Target, the bacterial recombination protein RecR: MKSFERLVQRFRRLPGIGPKQAERLAIHVLRSPAAEAEALAEALREAKEKVHPCSECLDYTEAEVCRLCGDPARDRGLICVVEQPADVSAIERSRSYQGLYHVLHGRISPLHGVGPEGIRIRELLDRIGKAEGGVREVILATDPDTEGEATALYLVRVLKGLPVRVTRIAQGVPMGGHLDYMDEQTLSCALRTRRDYAE

Starting antibody Fv: VH: EVQLVQSGAEVKKPGSSVKVSCKASGGTFSRYGISWVRQAPGQGLEWMGGIFPVNDKKNYAQKFQGRVTITADESTSTAYMELSSLRSEDTAVYYCARMSVAAAFELSSWGQGTLVTVSS VL: NFMLTQPHSVSESPGKTVTISCTRSSGDDIIFYFYWYQQRPGSAPTTVIYRNDERPSGVPDRFSGSIDSSSNSASLTISGLKTEDEADYYCQSGDPGEAVAVFGGGTKLTVL

Backbone model:
Amino acid sequence: MKSFERLVQRFRRLPGIGPKQAERLAIHVLRSPAAEAEALAEALREAKEKVHPCSECLDYTEAEVCRLCGDPARDRGLICVVEQPADVSAIERSRSYQGLYHVLHGRISPLHGVGPEGIRIRELLDRIGKAEGGVREVILATDPDTEGEATALYLVRVLKGLPVRVTRIAQGVPMGGHLDYMDEQTLSCALRTRRDYAE
Amino acid sequence: EVQLVQSGAEVKKPGSSVKVSCKASGGTFSRYGISWVRQAPGQGLEWMGGIFPVNDKKNYAQKFQGRVTITADESTSTAYMELSSLRSEDTAVYYCARMSVAAAFELSSWGQGTLVTVSS
Amino acid sequence: NFMLTQPHSVSESPGKTVTISCTRSSGDDIIFYFYWYQQRPGSAPTTVIYRNDERPSGVPDRFSGSIDSSSNSASLTISGLKTEDEADYYCQSGDPGEAVAVFGGGTKLTVL
């Protein structure tokens, strides 16, 4: 069936969706009322039309600037650099951060042929140069893996000559984690960065 | 709109020092830096170094490291460049320029230049 | 550290188009910007192109800039040449990580 196979292949192009799951999604759509399928198509169309990167941080928004960049209560001297939009939501759920974000929309990946120009580093530098009131600190919150560290190291290099403090989000043993399930690199990092208990 | 006004021309002997001032007006002096660029007679532009006053961040070209001292006074919105151990090769027009924190040390708003002549 | 290489001189007739090249001797994936400055005799430089291809207010649109990542180079193009365009032109780029700004050697443009 040509139309069914096309639908399955479109779902298979989504990240995290394997052949079996893509077929299951396609069958679900076929079994649903036509109105539900039309609502899904309209949601896709509307999101593609109305959602775009924030002009300041590049997180997704329907406005010119996102809610966070437009919030006057936020500390505009702090920028937390993350790899993707979902990381903003994760840090916001902690309710522990009152600065702004910058979303790179990727990471440096030699394996996938992604160099520094393939992610939003230039936009970060431009933003720092244009910021009213100045940027005091850039917090590097890329993932604690090989590519996330490579991305962080590149950012340290390009920020080195600028009048900003550059920090790296702390890495350690997860709360509720078991030490015997953790890899050697994670444990080594956690031990090297140990701190006095009185804090 | 930032305007930069430099101190007047100077004549110096070899081995001495010169200190050129660059007074900024307009804009917020602590938000940008000041670069120093020189030009010997008939020659091209040569970057010497710069300063970001907000945290006293100084950068010097390797060629001038040890001979140049760049400072800023936020209360008067004035940057200074001092070049020591002067030689005849240091005869040049010395410019200051507004330096943004953009990726490539973007220079704008140039001062009028200060001629420094080093002669015996 | 790196160098920027420009032709020493170029010339062209009024009304024609000239292109001045600027080649970076080494560098990263050309993440950093190129800038172009015009300097007339006896005057301070003025910016004619910033951030590769942008014009400051007051610079005619016959001035344009471009980059070529594959050759690690930038170009200043001046179309509809006028006699007042006769000047020295400098490219500049920098490396914030090395905390340096670097100028090319300059190009004397003669309008014959």
């Amino acid at each position: 069936m040509k139309s069914f196979e096309r639908l399955v292949q479109r779902f298979r192009r989504l990240p995290g969706i394997g052949p079996k799951q893509a077929e299951r999604l396609a069958i679900h759509v076929l079994r649903s009322p036509a109105a539900e399928a039309e609502a899904l198509a309209e949601a896709l169309r509307e999101a593609k039309e109305k959602v775009h990167p924030c002009s300041e941080c590049l997180d997704y928004t329907e406005a010119e600037v996102c809610r966070l960049c437009g919030d006057p209560a936020r500390d505009r001297g702090l920028i937390c650099v993350v790899e993707q939009p979902a990381d903003v939501s994760a840090i916001e759920r902690s309710r522990s951060y009152q600065g702004l974000y910058h979303v790179l929309h990727g990471r440096i990946s030699p394996l996938h042929g992604v160099g520094p120009e393939g992610i939003r580093i230039r936009e970060l530098l431009d933003r720092i140069g244009k910021a009213e009131g100045g940027v005091r600190e850039v917090i590097l919150a890329t993932d604690p893996d090989t590519e996330g560290e490579a991305t962080a190291l590149y950012l340290v290099r390009v920020l080195k000559g600028l009048p900003v403090r550059v920090t790296r989000i702390a890495q350690g043993v997860p709360m509720g984690g078991h030490l015997d399930y953790m890899d050697e690199q994670t444990l080594s990092c956690a031990l090297r960065t140990r701190r006095d208990y009185a804090e | 709109e930032v305007q930069l006004v430099q101190s007047g021309a100077e004549v110096k002997k070899p081995g001495s020092s010169v200190k050129v001032s660059c007074k900024a007006s307009g804009g917020t002096f602590s938000r940008y830096g000041i670069s120093w660029v020189r030009q010997a007679p008939g020659q091209g532009l040569e970057w010497m170094g710069g300063i970001f006053p907000v945290n006293d961040k100084k950068n010097y070209a390797q060629k001038f490291q040890g001979r140049v001292t760049i400072t800023a006074d936020e209360s008067t919105s004035t940057a200074y460049m001092e070049l020591s151990s002067l030689r005849s090769e240091d005869t040049a027009v010395y410019y200051c320029a507004r330096m943004s924190v953009a990726a490539a040390f973007e220079l704008s708003s140039w001062g009028q230049g200060t001629l420094v002549t080093v002669s015996s | 550290n790196f160098m920027l290489t420009q032709p020493h001189s170029v010339s062209e007739s009024p009304g024609k188009t000239v292109t001045i090249s600027c080649t970076r001797s080494s560098g990263d994936d050309i993440i950093f910007y190129f800038y172009w400055y015009q300097q007339r005799p006896g005057s301070a430089p003025t910016t004619v192109i910033y951030r590769n291809d942008e014009r400051p207010s007051g610079v005619p649109d016959r001035f344009s800039g471009s980059i070529d990542s594959s050759s690690n180079s930038a170009s200043l193009t001046i179309s509809g040449l006028k006699t007042e365009d006769e000047a020295d032109y400098y490219c500049q780029s920098g490396d914030p990580g090395e905390a340096v700004a670097v100028f090319g050697g300059g190009t004397k443009l003669t309008v014959l």

The site consisted of two helical stretches of RecR, around R122 and Y154, and the loops following them. In the starting design, the heavy chain gathered around P163 and reached L125, I128 and G129 with CDR-H3. The light chain lay against I121, R122, Y154 and V158, and light D28 formed a salt bridge with R157.

Antibody residues are marked heavy or light and numbered sequentially along each chain; unmarked residues belong to RecR. All structures and changes in binding were computed, not measured.

## Trial 1: CDR-H2, H3 and L1

The heavy V54I + heavy V101I + light D29T variant was predicted to bind tighter than the starting design and became the parent, the base for further mutations. Heavy I54 kept the contact with P163, while heavy I101 kept G129 and P163 but not I128. Light T29 rested on P116, and heavy F105 gained contact with G161. Removing the negative charge of light D29 beside E117 may have helped, though no mutation could be credited separately.

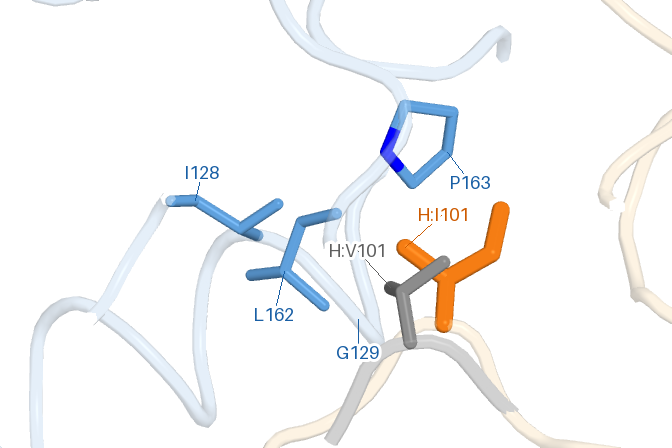
Heavy V101I beside I128, G129, L162 and P163, with the old side chain gray, the new one orange and target residues blue. Here and below, any dashes link polar atoms that lie close in one sampled model; only those that persist from model to model count as bonds in the text.

## Trial 2: Light 31 and 96

When light I31L + light P96L was modeled, the complex was destabilized relative to the parent. Light I31 had packed against I121 and hydrogen-bonded through its backbone to R122, while light P96 had grazed R157 and V158. The variant could not be placed reliably, leaving the cause unresolved.

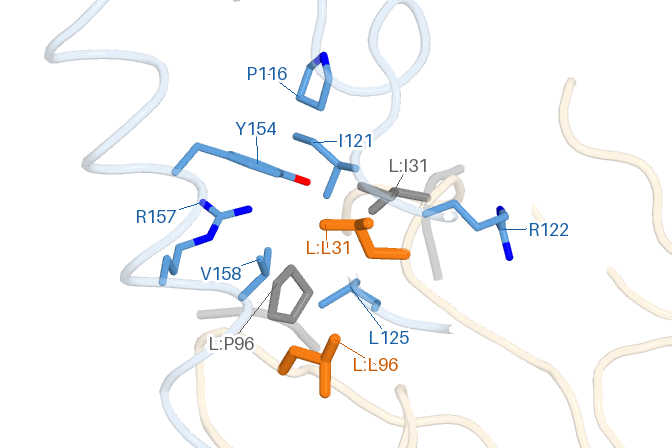
Light I31L + light P96L with I121, R122, Y154, R157 and V158.

## Trial 3: CDR-H2, H3 and L2

For heavy I54Y + heavy I101F + light R51K, the predicted outcome was a binder likely on par with the parent, which was retained. Heavy F101 added contacts with E132 and G133, but heavy Y54 only brushed P163, and light K51 lacked the arginine's salt bridge to D126. Gains and losses may have canceled.

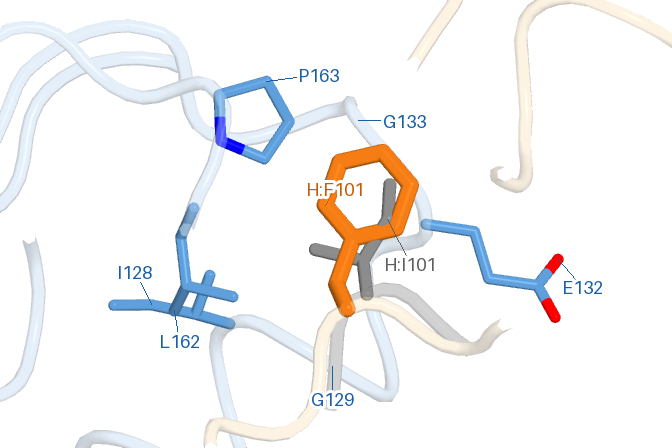
Heavy I101F with G129, E132, G133 and P163.

## Trial 4: Heavy 59 and 103

Between heavy N59A + heavy A103G and the parent, the predicted advantage in binding went to the parent. Heavy A59 lost the hydrogen bond to the G161 backbone, and heavy G103 no longer reached L125. Either truncation could have been responsible, and new contacts from heavy I101 to I128 and L162 apparently did not compensate.

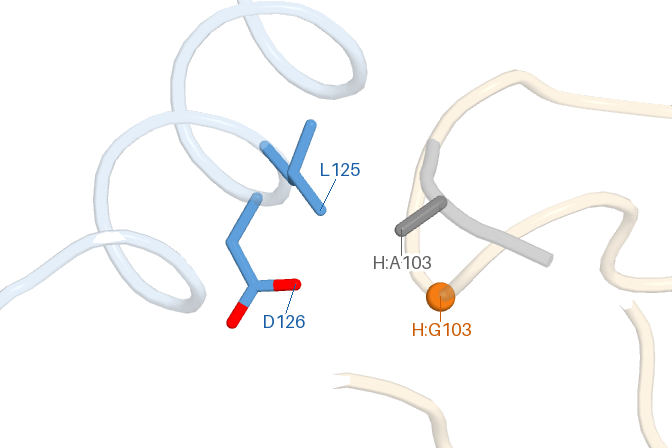
Heavy A103G with L125 and D126.

## Trial 5: Light 99

With light A99D, binding was expected to decrease sharply relative to the parent. The CDR-L3 alanine had made only glancing contact with G161, and the variant had no dependable pose. A carboxylate may have been poorly accommodated so near the target's backbone.

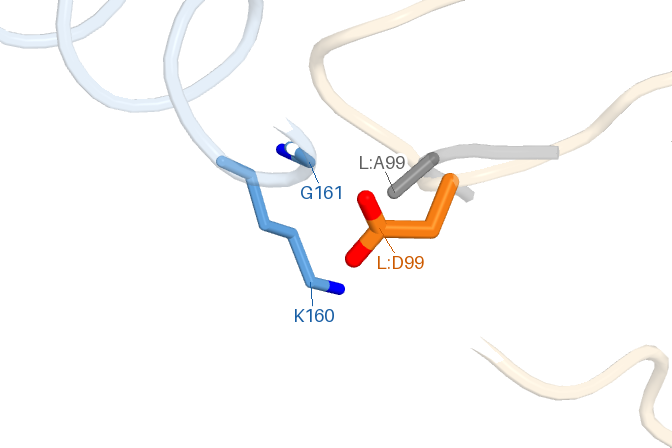
Light A99D near K160 and G161, with the variant laid onto the parent's pose.

## Trial 6: Heavy 103

The heavy A103V variant probably bound worse than the parent, according to the prediction. The alanine had sat against L125, whereas valine yielded no trustworthy arrangement of the complex. Room for a branched side chain may have been lacking.

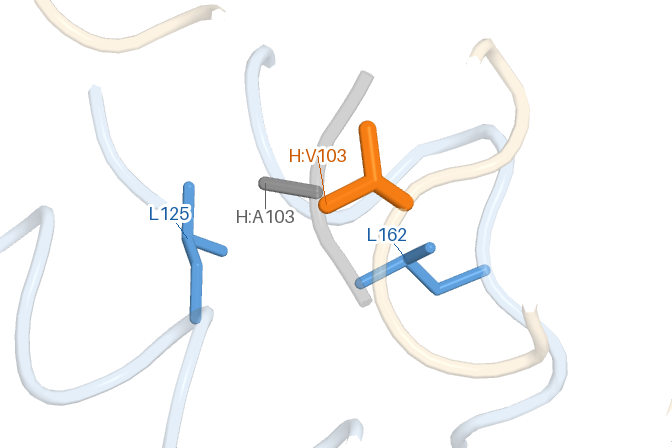
Heavy A103V with L125 and L162.

## Trial 7: CDR-H2, L1 and L3

Compared with the parent, heavy F52L + light F32I + light G97A was predicted to bind far more weakly. The mutations removed the aromatic rings lying against P163 and V158 and added a methyl group near R157 and K160. Without a reliable pose or single mutants, these effects could not be separated.

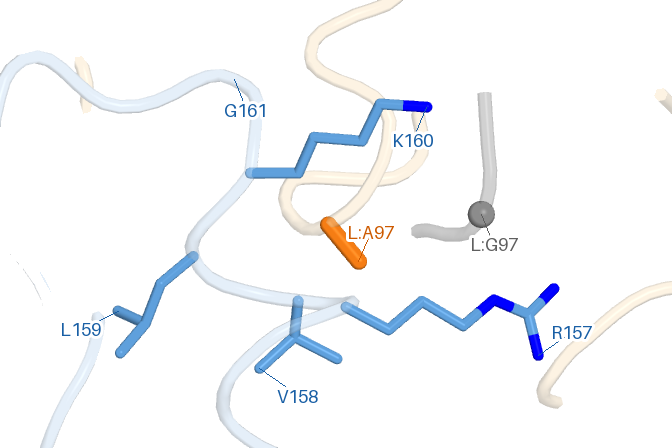
Light G97A beside R157 through G161, with the variant laid onto the parent's pose.

## Trial 8: Heavy 101 and light 96

When heavy I101L + light P96E was modeled, the complex was less stable than the parent's. Heavy L101 held P163 but lost G129, while light E96 pressed more closely on V158. Heavy A103 and heavy F105 also lost their packing, and light I31 its hydrogen bond to R122, suggesting a shift across both chains.

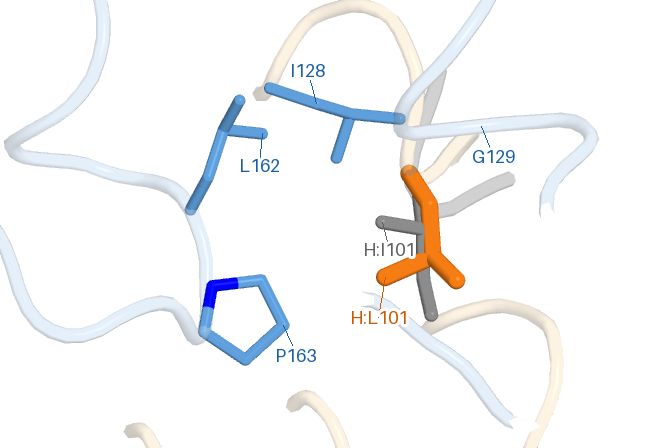
Heavy I101L with I128, G129, L162 and P163.

## Trial 9: Light 52 and 53

For light N52D + light D53N, the computed outcome was a binder likely tighter than the parent, and both mutations were carried forward. Light N52 had scarcely reached R122, but light D52 formed a salt bridge with it. Light position 53 made no lasting contact in either form, and light T29 gained a hydrogen bond to E117. Moving the negative charge one place along CDR-L2 plausibly helped by pairing it with the arginine.

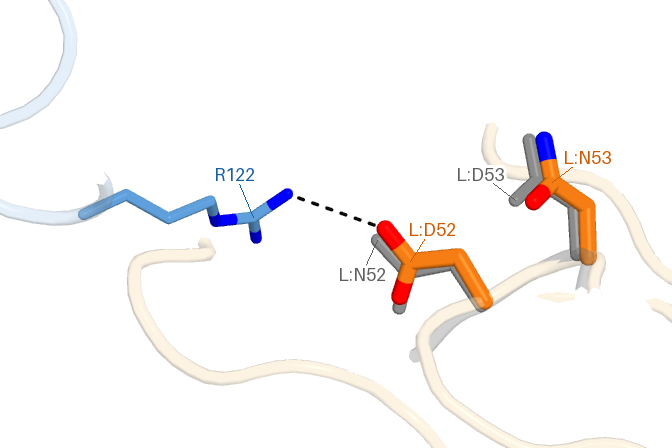
Light N52D + light D53N with R122.

## Trial 10: Light 96

Light P96V against the parent gave a large predicted advantage to the parent. Valine, like proline, only skimmed R157 and V158, yet heavy A103 lost L125, heavy F105 lost G161, and light T29 lost its hydrogen bond to E117. Proline's rigid ring may have held CDR-L3 in a shape that seated both chains.

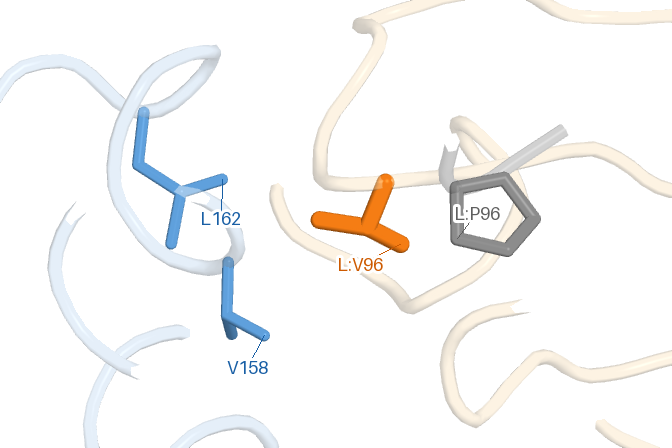
Light P96V near V158 and L162, with the parent laid onto the variant's pose.

## Trial 11: Light 33

Once light Y33M was introduced, binding was expected to fall below the parent's. The tyrosine had lain against R122 and D126 and hydrogen-bonded to D126. Methionine kept only the R122 contact, and the light T29 hydrogen bond to E117 also disappeared. The missing hydroxyl, a good partner for a carboxylate, probably contributed.

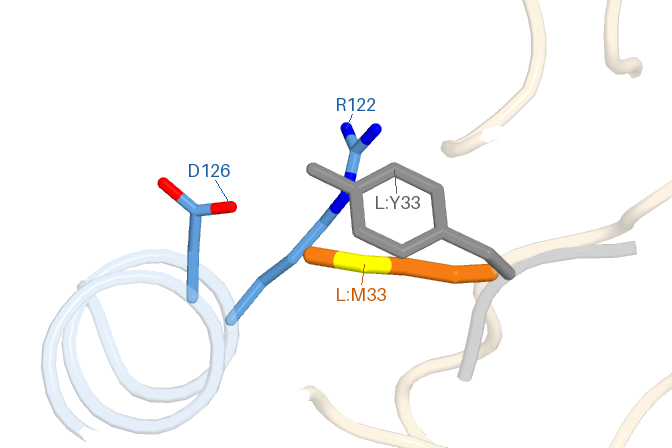
Light Y33M with R122 and D126.

## Trial 12: Heavy 54

The heavy I54D variant, as modeled, probably bound far worse than the parent. Isoleucine had packed against P163, whereas aspartate made no stable contact, and light F32 came away from L125 and V158. A charged group seemed ill suited to the nonpolar proline ring.

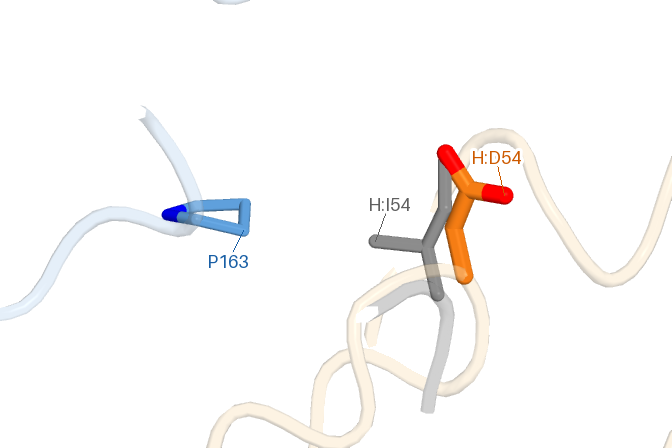
Heavy I54D with P163.

## Trial 13: Heavy 100

Versus the parent, heavy S100A was predicted to bind tighter, and it became the new parent. Neither serine nor alanine made steady contact with RecR, so direct contacts did not explain the gain. Elsewhere, the light D28 backbone gained a hydrogen bond to Y154, light I30 and light I31 replaced light T29 against E117, and light R51 lost its salt bridge to D126. An indirect effect through the shape of CDR-H3 was possible.

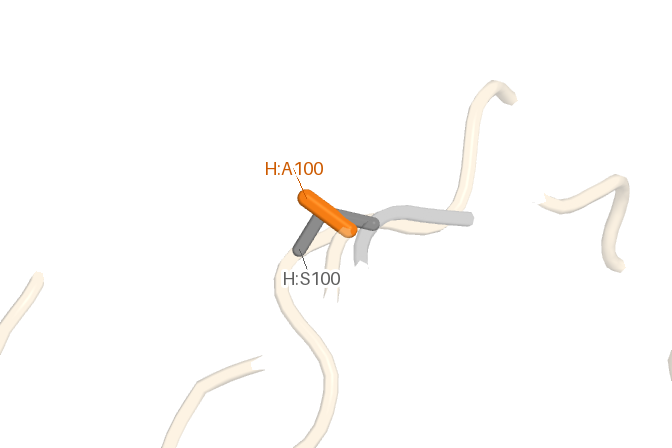
Heavy S100A, with no target residue near enough to be drawn.

## Trial 14: Heavy 101

When heavy I101V was modeled, the stability of the complex was essentially unaffected, and the parent kept its isoleucine. Valine retained I128, G129 and L162 while giving up P163. The extra carbon introduced in trial 1 therefore appeared to matter little in this background.

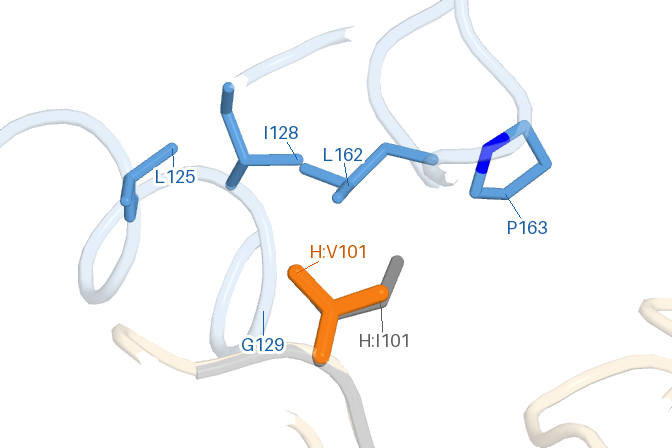
Heavy I101V with L125, I128, G129, L162 and P163.

## Trial 15: CDR-H1, H3 and L3

For heavy R31H + heavy A103W + light G97F, the prediction was a binder likely much looser than the parent. Heavy H31 settled against E132, light F97 against Y154 and R157, and heavy W103 against D126 instead of L125. However, heavy I101 lost I128 and G129, and heavy N59 its packing on G161. The added bulk may have displaced the central contacts.

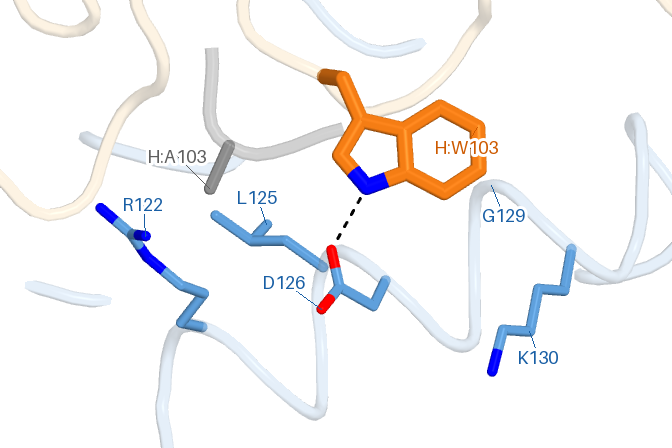
Heavy A103W with R122, L125, D126, G129 and K130.

## Trial 16: Light 32

Between light F32Y and the parent, predicted binding strongly favored the parent. Tyrosine kept the V158 contact, reached L125, and hydrogen-bonded to the V158 backbone and, through its own backbone, to R122. Meanwhile, light D28 lost its bond to Y154, and light T29 replaced light I30 and light I31 at E117. Accommodating the hydroxyl may have disturbed CDR-L1, but the contacts did not explain so large a loss.

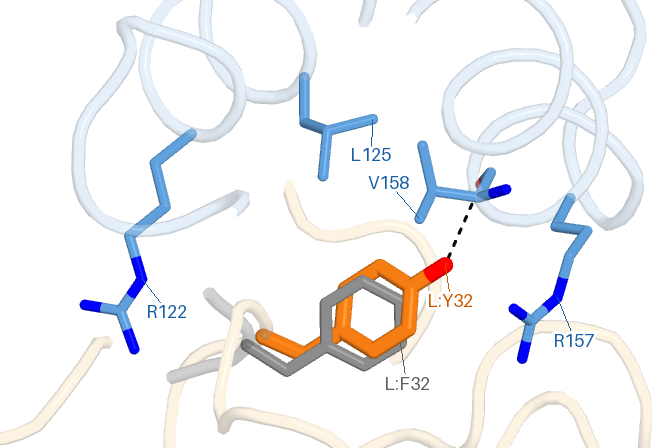
Light F32Y with R122, L125, R157 and V158.

## Trial 17: Heavy 57

With heavy K57F, binding was expected to drop steeply relative to the parent. The lysine had run along G161, L162 and P163 and hydrogen-bonded to the K160 backbone. No convincing pose emerged for the variant, perhaps because a rigid ring could supply neither that flexible reach nor the hydrogen bond.

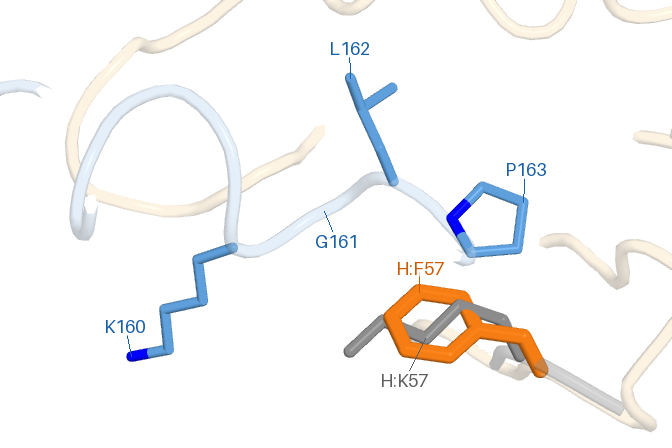
Heavy K57F with K160, G161, L162 and P163.

## The best design

The trial 13 design was the best overall, carrying heavy V54I + heavy S100A + heavy V101I + light D29T + light N52D + light D53N. It was predicted to bind far better than the start, with moderate confidence in the modeled interface.

Final sequence: VH: EVQLVQSGAEVKKPGSSVKVSCKASGGTFSRYGISWVRQAPGQGLEWMGGIFPINDKKNYAQKFQGRVTITADESTSTAYMELSSLRSEDTAVYYCARMAIAAAFELSSWGQGTLVTVSS VL: NFMLTQPHSVSESPGKTVTISCTRSSGDTIIFYFYWYQQRPGSAPTTVIYRDNERPSGVPDRFSGSIDSSSNSASLTISGLKTEDEADYYCQSGDPGEAVAVFGGGTKLTVL

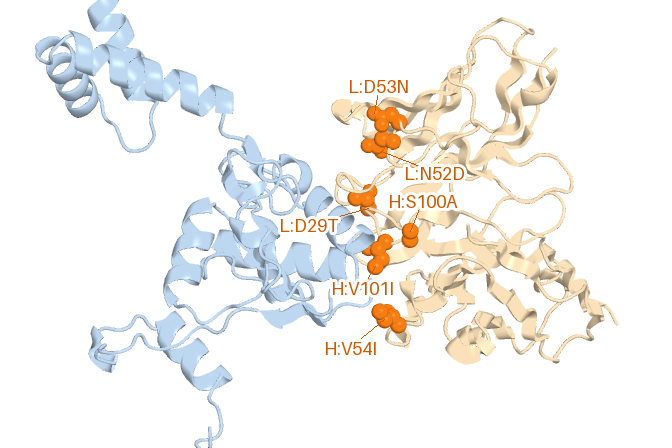
The whole final complex, with RecR pale blue, the antibody pale orange and side chains that differ from the start as orange spheres.

## What the predictions favored

Around the loop from K160 to P163, the predictions favored nonpolar packing combined with hydrogen bonds to the target's backbone. Heavy F52, heavy I54 and heavy F105 supplied packing, and heavy N55, heavy K57 and heavy N59 the bonds. Heavy position 101 accepted isoleucine or valine, while alanine was preferred at heavy 100 and, against L125, at heavy 103.

Along the helices, the favored design placed hydrophobic light I31 against I121 and Y154 and light F32 against V158. It gave target charges suitable partners: light D28 for R157, light D52 for R122 and the light Y33 hydroxyl for D126.

The clearest mutations to avoid were aspartate at heavy 54 or light 99, phenylalanine at heavy 57, tyrosine at light 32 and valine at light 96, where every variant lacking proline fared worse. Enlarging heavy A103 or replacing light Y33 with methionine was also disfavored. Overall, the predictions favored keeping both chains closely seated over adding bulk for new contacts.